# Fitting a nanobody to the loops of a RidA family protein

How does a binder grip a surface made of loops? This site, on a RidA family protein from Fusobacterium, mixes greasy methionines and phenylalanines with charged side chains and polar backbone. A nanobody has to cover the greasy parts without stranding polar groups away from water. All structures and outcomes here come from a structural model, so they are likely but unverified predictions.

Target: MKKIVYNVPENTRMTFPFSHAAEADGVIYLSGQPSMNLATGEFIDGNFEEQFEQCFKNLEAVLKAAELDNSNVIKCTVFLTDMRDFPLMNELYKKKFKNPYPARSCFSVTGLPMGAKVEIEMIAKR

Starting nanobody: QVQLQESGGGLVQPGGSLRLSCAASGTISRDSLLGWYRQAPGKERELVASILFEDMTAYAESVEGRFTISRDNVKNTLYLQMNSLKPEDTAMYYCRDQIAKSWGQGTQVTVSS

Computed backbone of the complex, before any changes:
């Protein structure tokens, strides 16, 4: 089995012990994304909506690096630090996809890196 | 609230080295994004280097290969080792703790022949 990896930007100057995505047999596993600027490594410390939008911006850029888009996504997992954000998350989320929607898990955790309010990971298929 | 204090700045010749330290008044969270920023006169503050945990680092293109960010979790101290300094590195250097939303007061680095 051959593993193909994707990073954004391709020549990233960031050092980390993972890839933004890994692909095998046409299945693409995207790393969870908090609201970090992928080019600079700076955390985008905004309200829930601003952080959510940055997470999706990052994931969409990673999908694009694999020549895919949101229509290829078959599973999303949404990590929250506060379930009170679920209604707003759901409003923003439904705008990112068209029917049929990918499978989804959403739950809260005690904390996310950098004090993030939200982190999102995806699985996509070619 | 965590208070941050930079030190180690000074005047140095081109090609020289300095080591900046940023001491925290309390425990720095291991999952906080810690950073060194700099601001030259008339310019906007820019991120120079950042570290998450002990091993996830990012560097501005202008300093890559010359600067090294590190942290000592026992001493609650962030470091910036600056080698091969250039006049363009002249700036006030600030440390940042993202979770605490804290800035230090800054330490001046001047690179001049």
């Amino acid at each position: 089995m051959k593993k193909i990896v994707y990073n954004v930007p391709e020549n990233t100057r960031m050092t980390f012990p993972f890839s933004h995505a890994a692909e095998a047999d046409g299945v693409i596993y995207l790393s969870g994304q908090p609201s970090m600027n992928l080019a600079t490594g700076e955390f985008i410390d905004g309200n829930f909506e601003e952080q959510f939008e940055q997470c999706f911006k990052n994931l969409e850029a990673v999908l694009k690096a694999a020549e895919l888009d949101n229509s290829n996504v078959i599973k999303c997992t949404v990590f929250l630090t506060d379930m009170r954000d679920f209604p707003l998350m759901n409003e923003l989320y439904k705008k990112k996809f068209k029917n049929p929607y990918p499978a989804r898990s959403c739950f809260s955790v005690t904390g996310l890196p950098m004090g993030a309010k939200v982190e999102i990971e995806m699985i996509a298929k070619r | 609230q965590v208070q941050l204090q930079e030190s180690g700045g000074g005047l140095v010749q081109p090609g020289g080295s300095l080591r900046l330290s940023c001491a925290a008044s309390g425990t720095i969270s291991r999952d906080s994004l810690l950073g060194w920023y700099r601001q030259a006169p008339g310019k906007e503050r820019e991120l120079v280097a950042s570290i998450l945990f002990e091993d996830m680092t990012a560097y501005a293109e202008s300093v890559e290969g010359r600067f090294t960010i590190s942290r000592d979790n026992v001493k609650n101290t962030l470091y910036l080792q600056m080698n091969s300094l250039k006049p363009e590195d002249t700036a006030m250097y600030y440390c940042r703790d993202q979770i605490a939303k804290s800035w230090g007061q800054g330490t001046q680095v001047t690179v001049s022949s």

Numbering is sequential along each chain, not an antibody scheme. Mutations are always in the nanobody, and each variant is built on and compared with the running best.

## 1. D31N+T57P+Y59N

D31 in CDR1 makes a backbone hydrogen bond with target M114. In CDR2, the backbones of T57 and Y59 bond to target T15 and R13. What do two amides and a proline do here?

Prediction: This variant is expected to be a stronger binder, and becomes the running best. N31 keeps the backbone bond, packs against target P113 and adds side-chain bonds to the backbone of L112 and M114. P57 still bonds to T15, while N59 has no steady contact. Unlike aspartate, asparagine can donate hydrogen bonds, which may explain the gain, though three mutations share the credit.

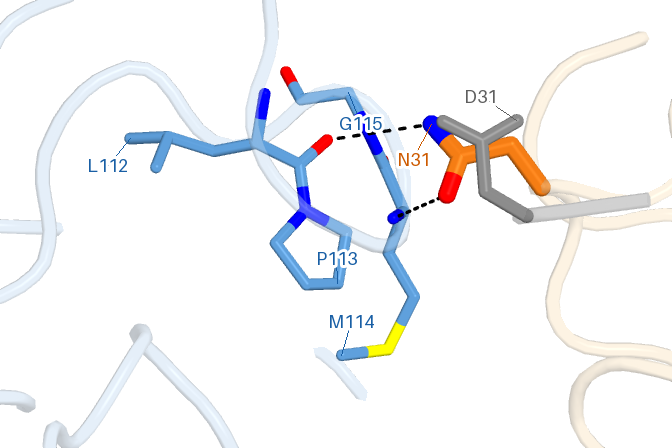
D31N beside target L112, P113, M114 and G115, with the old side chain gray, the new one orange and the target blue. Dashes in these pictures mark polar contacts in a single prediction; a bond that most other predictions lack is treated as absent in the text.

## 2. N31D+M56F+I99T

N31 bonds to the target's L112–M114 loop, M56 in CDR2 rests against target F16 and F18, and I99 in CDR3 touches target M114. How does the interface take these replacements?

Prediction: The predicted effect is strongly negative, and the model finds no reliable pose. Losing the amide donor, stiffening position 56 and making position 99 polar could each contribute.

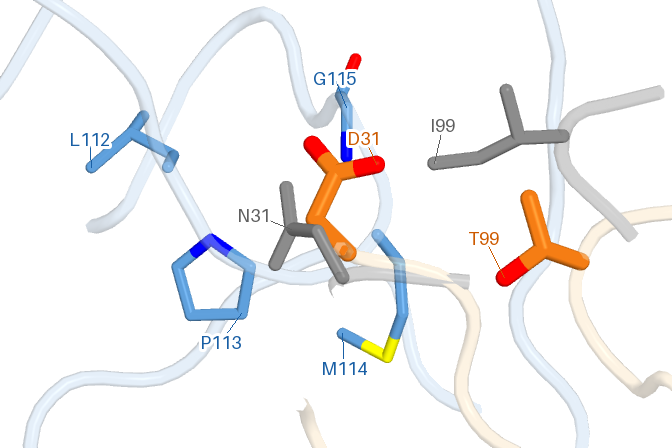
N31D and I99T near target L112, P113, M114 and G115.

## 3. D55N+M56L

D55 has no steady contact, and M56 lies against target F16 and F18. Are these similar side chains interchangeable?

Prediction: The pair is predicted to weaken binding greatly, leaving the docking uncertain. Branched leucine may fit the aromatic rings less well than flexible methionine, or the charge of D55 may matter indirectly.

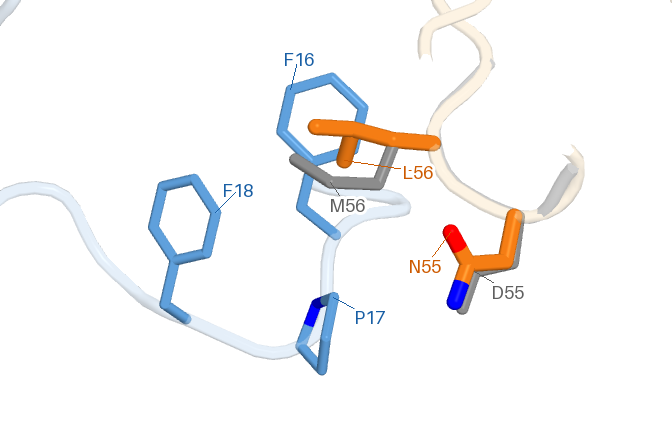
M56L and D55N, laid onto the earlier design's pose, near target F16, P17 and F18.

## 4. N31F+L33W+K101S

N31 bonds to target backbone, L33 in CDR1 contacts target M36 and M114, and K101 in CDR3 grazes target D45. What happens with two aromatic side chains and a serine?

Prediction: A much weaker binder is expected, with no dependable placement. Phenylalanine cannot make the amide's hydrogen bonds, and tryptophan may crowd the space beside M114.

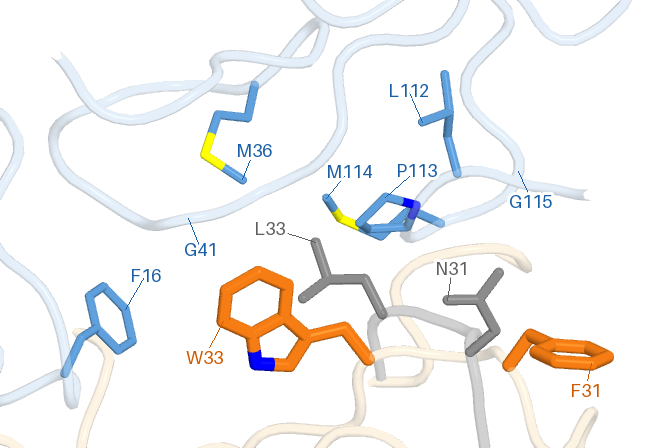
L33W and N31F among target F16, M36, G41 and L112–G115.

## 5. L52Y+P57I

L52 in CDR2 touches target M114, and the backbone of P57 bonds to target T15. What follows from moving a ring out of one position and putting one into another?

Prediction: The predicted effect is positive, and both mutations join the running best. Y52 covers target P113 as well as M114, while I57 adds a backbone-to-backbone bond with T15. Aromatic rings stack well on proline, and isoleucine restores the backbone NH that proline lacks, so either could help.

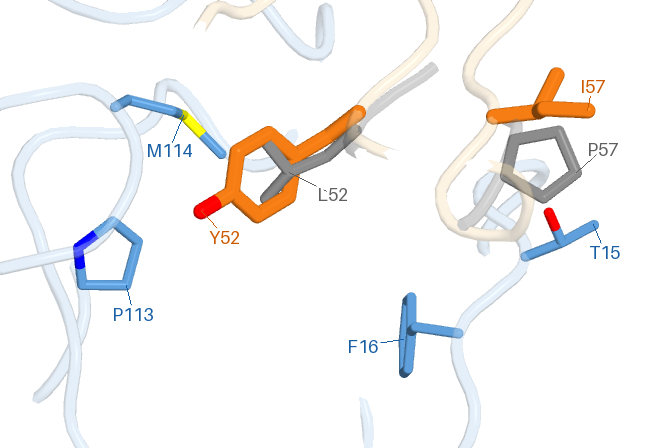
P57I and L52Y with target T15, F16, P113 and M114.

## 6. Y52S+D55W

Y52 covers target P113 and M114, and the backbone of D55 now bonds to target T15. Can the aromatic bulk move along CDR2?

Prediction: The move is predicted to weaken binding sharply, and no clear pose emerges. Serine is probably too small to cover P113, and a ring at 55 need not reach the same patch.

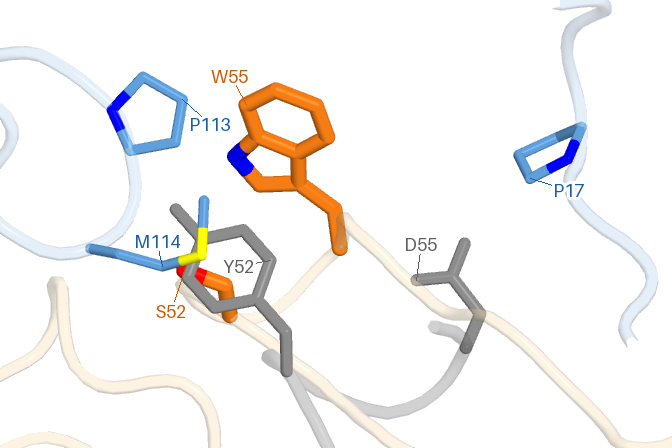
Y52S and D55W near target P17, P113 and M114.

## 7. N31D+Y52L+N59Y

N31 and Y52 both contact target P113 and M114, while N59 only brushes target R13. What if all three return to their starting identities?

Prediction: This variant is expected to be a far weaker binder. Y59 regains its backbone bond to R13, but D31 keeps only its backbone bond to M114, and L52 touches only M114. The lost amide bonds and P113 packing probably outweigh the recovery.

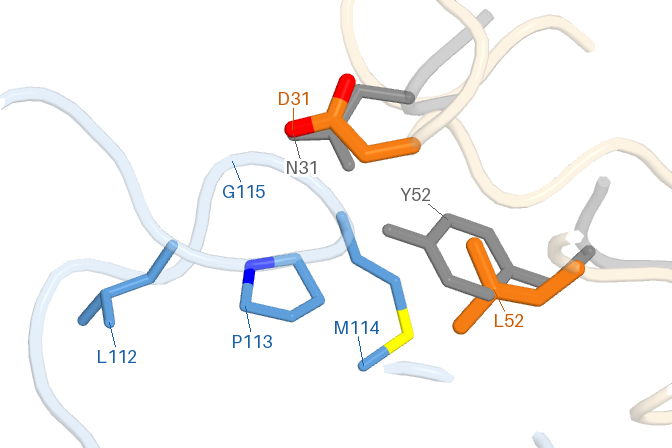
N31D and Y52L beside target L112, P113, M114 and G115.

## 8. D55S+M56I+N59T

The D55 backbone bonds to target T15, M56 meets target F16 and F18, and N59 skims target R13. How does CDR2 respond to these compact side chains?

Prediction: The predicted effect is large and negative, with no trustworthy pose. Isoleucine may lack methionine's reach, although position 55 again changes alongside it.

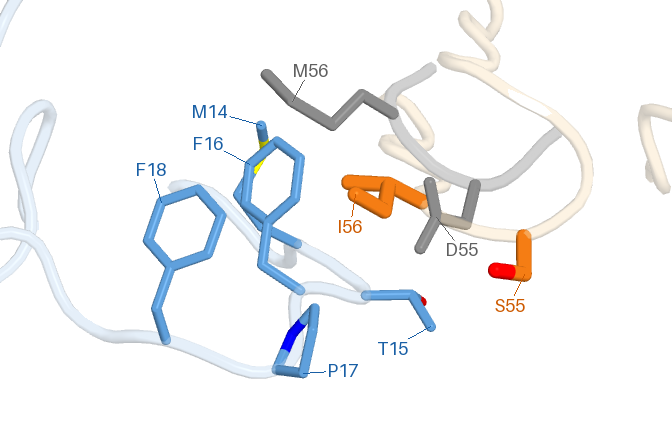
M56I and D55S along target M14, T15, F16, P17 and F18.

## 9. L33P+D55E+K101W

L33 now contacts target F43 and M114, D55 bonds through its backbone to target T15, and K101 forms a salt bridge with target D45. What do proline, a longer acid and tryptophan bring?

Prediction: They are predicted to weaken binding severely, and the complex is left unresolved. Proline may distort CDR1, and tryptophan cannot form the salt bridge.

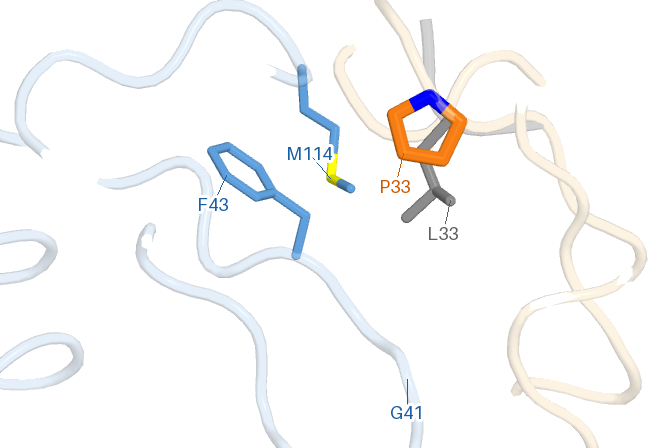
L33P, laid onto the earlier design's pose, near target G41, F43 and M114.

## 10. L33D+Y52L+Q98K

L33 and Y52 both touch target M114. Q98 in CDR3 lies against target F43 and bonds to D45 and the M114 backbone. How do two new charges and a leucine fare?

Prediction: Expect a much weaker binder, for which the model settles on no pose. Lysine could in principle pair with D45, but aspartate at 33 would put a charge against greasy F43 and M114, a likely penalty.

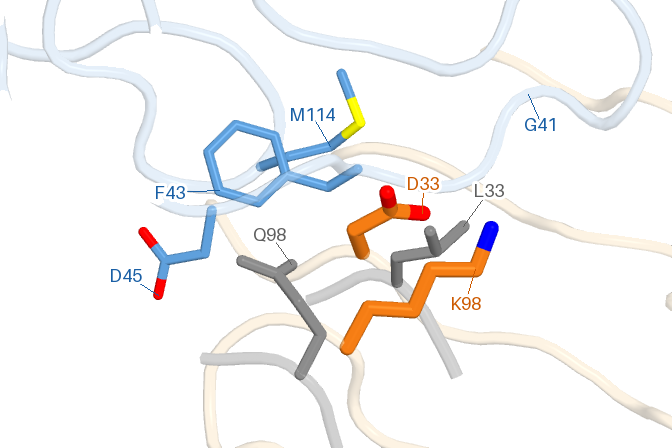
L33D and Q98K among target G41, F43, D45 and M114.

## 11. S50V+Y52D+D55T

In CDR2, S50 grazes target G41, Y52 covers target P113 and M114, and the D55 backbone bonds to target T15. Can the negative charge shift from 55 to 52?

Prediction: The predicted effect is strongly negative, with no credible docking. Aspartate is probably a poor cover for the nonpolar proline and methionine.

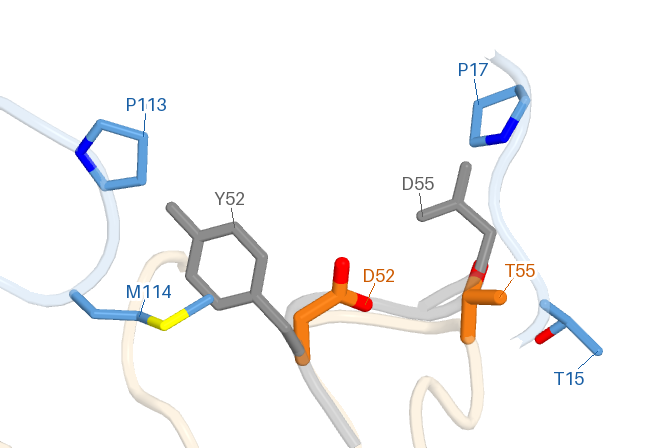
Y52D and D55T, laid onto the earlier design's pose, near target T15, P17, P113 and M114.

## 12. N31E+N59S

N31 bonds to the backbone of target L112 and M114, and N59 is only just in reach of target R13. Will other polar side chains serve?

Prediction: The exchange is predicted to weaken binding greatly. S59 remains a marginal contact, but E31 loses the hydrogen bonds and only grazes M114. Position 31 is the likelier cause, since glutamate is longer and cannot donate to backbone carbonyls.

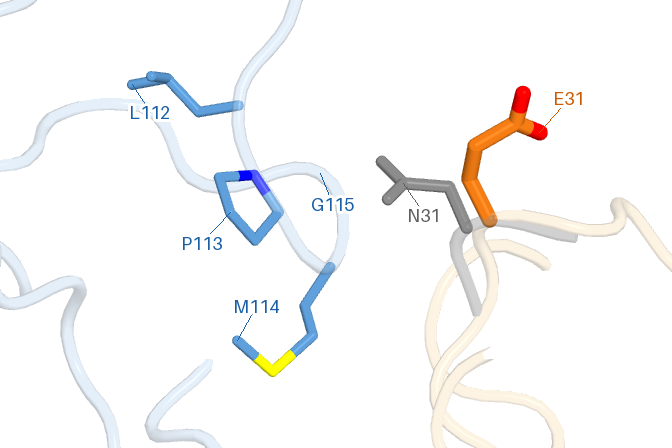
N31E beside target L112, P113, M114 and G115.

## 13. Y52I+D55G+I99T

Y52 and I99 both contact target M114, Y52 also covers P113, and the D55 backbone bonds to target T15. What does trimming all three do?

Prediction: A far weaker binder is expected. I52 keeps M114 but loses P113, G55 only brushes T15, and T99 leaves M114 for a slight touch on target D45. New backbone bonds to target N11 and R13 apparently cannot repay the lost packing.

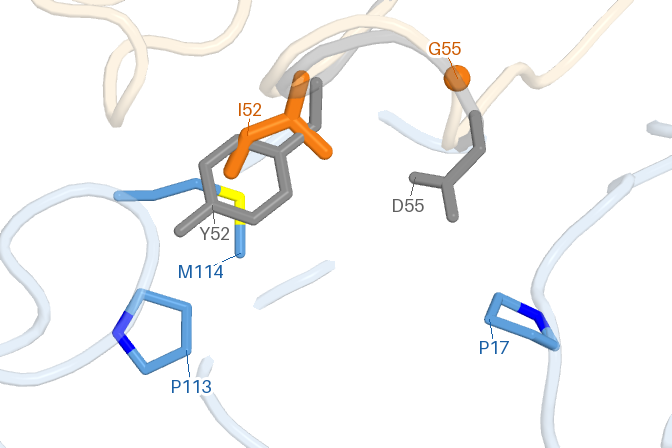
Y52I and D55G near target P17, P113 and M114.

## 14. N31W+L33W+A58F

N31 bonds to the target's L112–M114 loop, L33 touches target F43 and M114, and A58 in CDR2 touches target M14. Is there room for three aromatic side chains?

Prediction: The predicted effect is heavily negative, and the pose is undetermined. Two tryptophans may overfill the CDR1 contact, so this says little about position 58 alone.

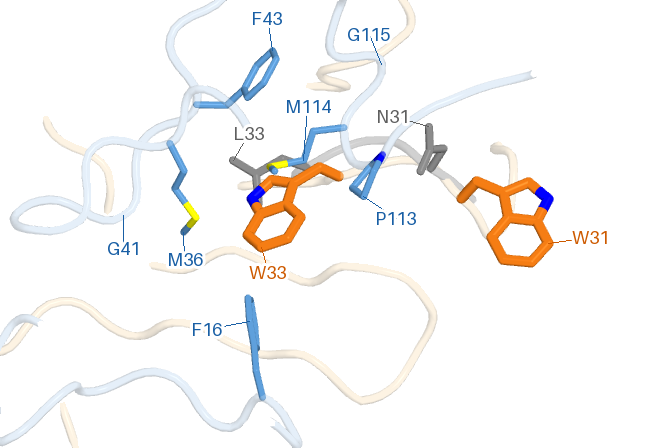
L33W and N31W among target F16, M36, G41, F43 and P113–G115.

## 15. Y52S+I57V+N59F

Y52 covers target P113 and M114, I57 bonds through its backbone to target T15, and N59 skims target R13. What if the ring sits at 59 and the other two shrink?

Prediction: This is predicted to weaken binding substantially, without a convincing pose. Valine retains the backbone groups of isoleucine, so suspicion falls more on the loss of Y52.

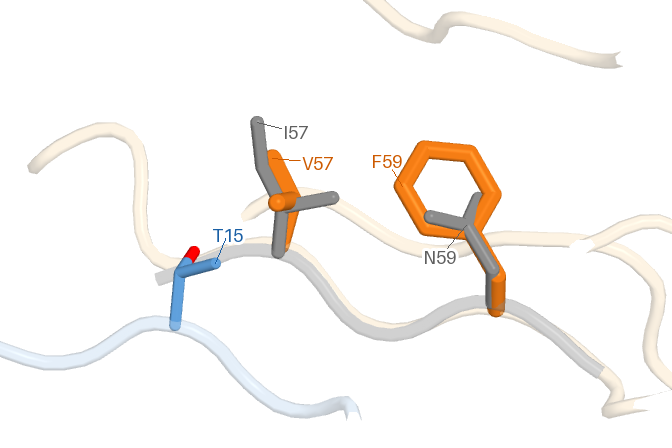
I57V and N59F, laid onto the earlier design's pose, near target T15.

## 16. N31I+I57F

N31 uses both side chain and backbone to bond to the target's L112–M114 loop, while I57 uses its backbone at target T15. Does more hydrophobic surface suit them?

Prediction: The variant is expected to be a much weaker binder. F57 keeps a backbone bond and packs against T15, but I31 retains only the backbone bond to M114. The missing amide is the likeliest explanation.

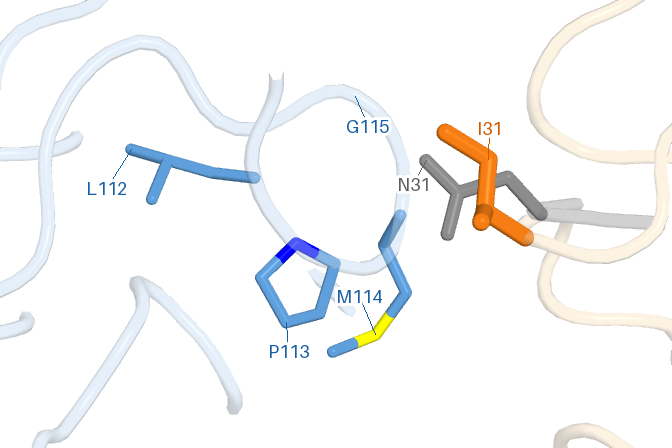
N31I beside target L112, P113, M114 and G115.

## 17. I57M+A58Y+I99V

I57 bonds to target T15, A58 touches only target M14, and I99 rests on target M114. What comes of two hydrophobic swaps and a tyrosine?

Prediction: The combination is predicted to strengthen binding, and becomes the running best. Y58 spreads across target R13, M14, T40 and G41, and framework E64 gains a salt bridge with R13. M57 keeps one bond to T15, and V99 stays on M114. Tyrosine probably fills space that alanine left empty, though no variant isolates it.

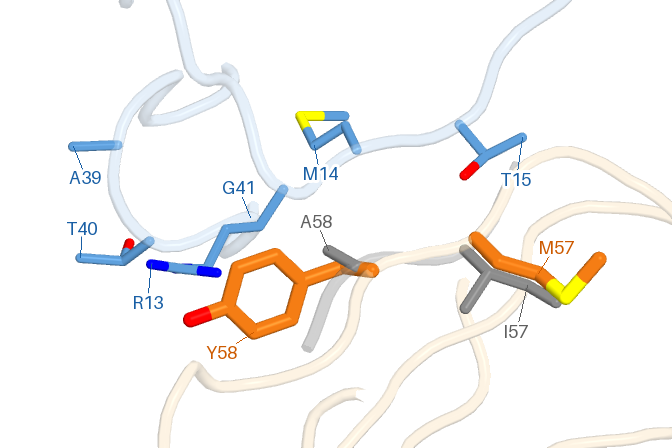
A58Y and I57M with target R13, M14, T15, A39, T40 and G41.

## What this target wants

Variant 17 is the best overall, carrying D31N+L52Y+T57M+A58Y+Y59N+I99V. It is expected to be a far stronger binder than the start, with moderate confidence in the modelled interface.

Final nanobody: QVQLQESGGGLVQPGGSLRLSCAASGTISRNSLLGWYRQAPGKERELVASIYFEDMMYNAESVEGRFTISRDNVKNTLYLQMNSLKPEDTAMYYCRDQVAKSWGQGTQVTVSS

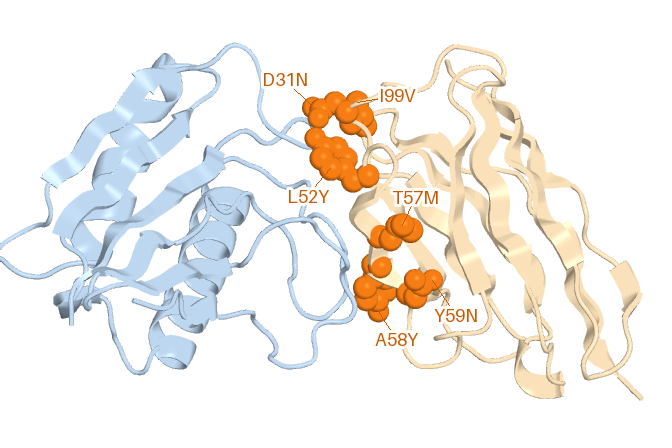
The final complex, with the target pale blue, the nanobody pale orange and side chains that differ from the start as orange spheres.

Because mutations always come in groups, each preference is an inference. The predictions favor surrounding target M114: asparagine at 31 to bond to the loop's backbone, tyrosine at 52 to cover P113 as well, glutamine at 98 for packing and a hydrogen bond, and modest aliphatic side chains at 33 and 99.

Along the target's R13–F18 stretch, they favor methionine at 56 against F16 and F18, a backbone at 57 free to bond with T15, and tyrosine at 58 reaching toward T40 and G41. Framework glutamates at 61 and 64 meet R13.

They disfavor acidic or hydrophobic replacements at 31, smaller side chains at 52, bulk, charge or proline at 33, and threonine at 99. Every variant that replaces D55 or M56 is also predicted to bind far more weakly, although the contacts do not explain why D55 should matter.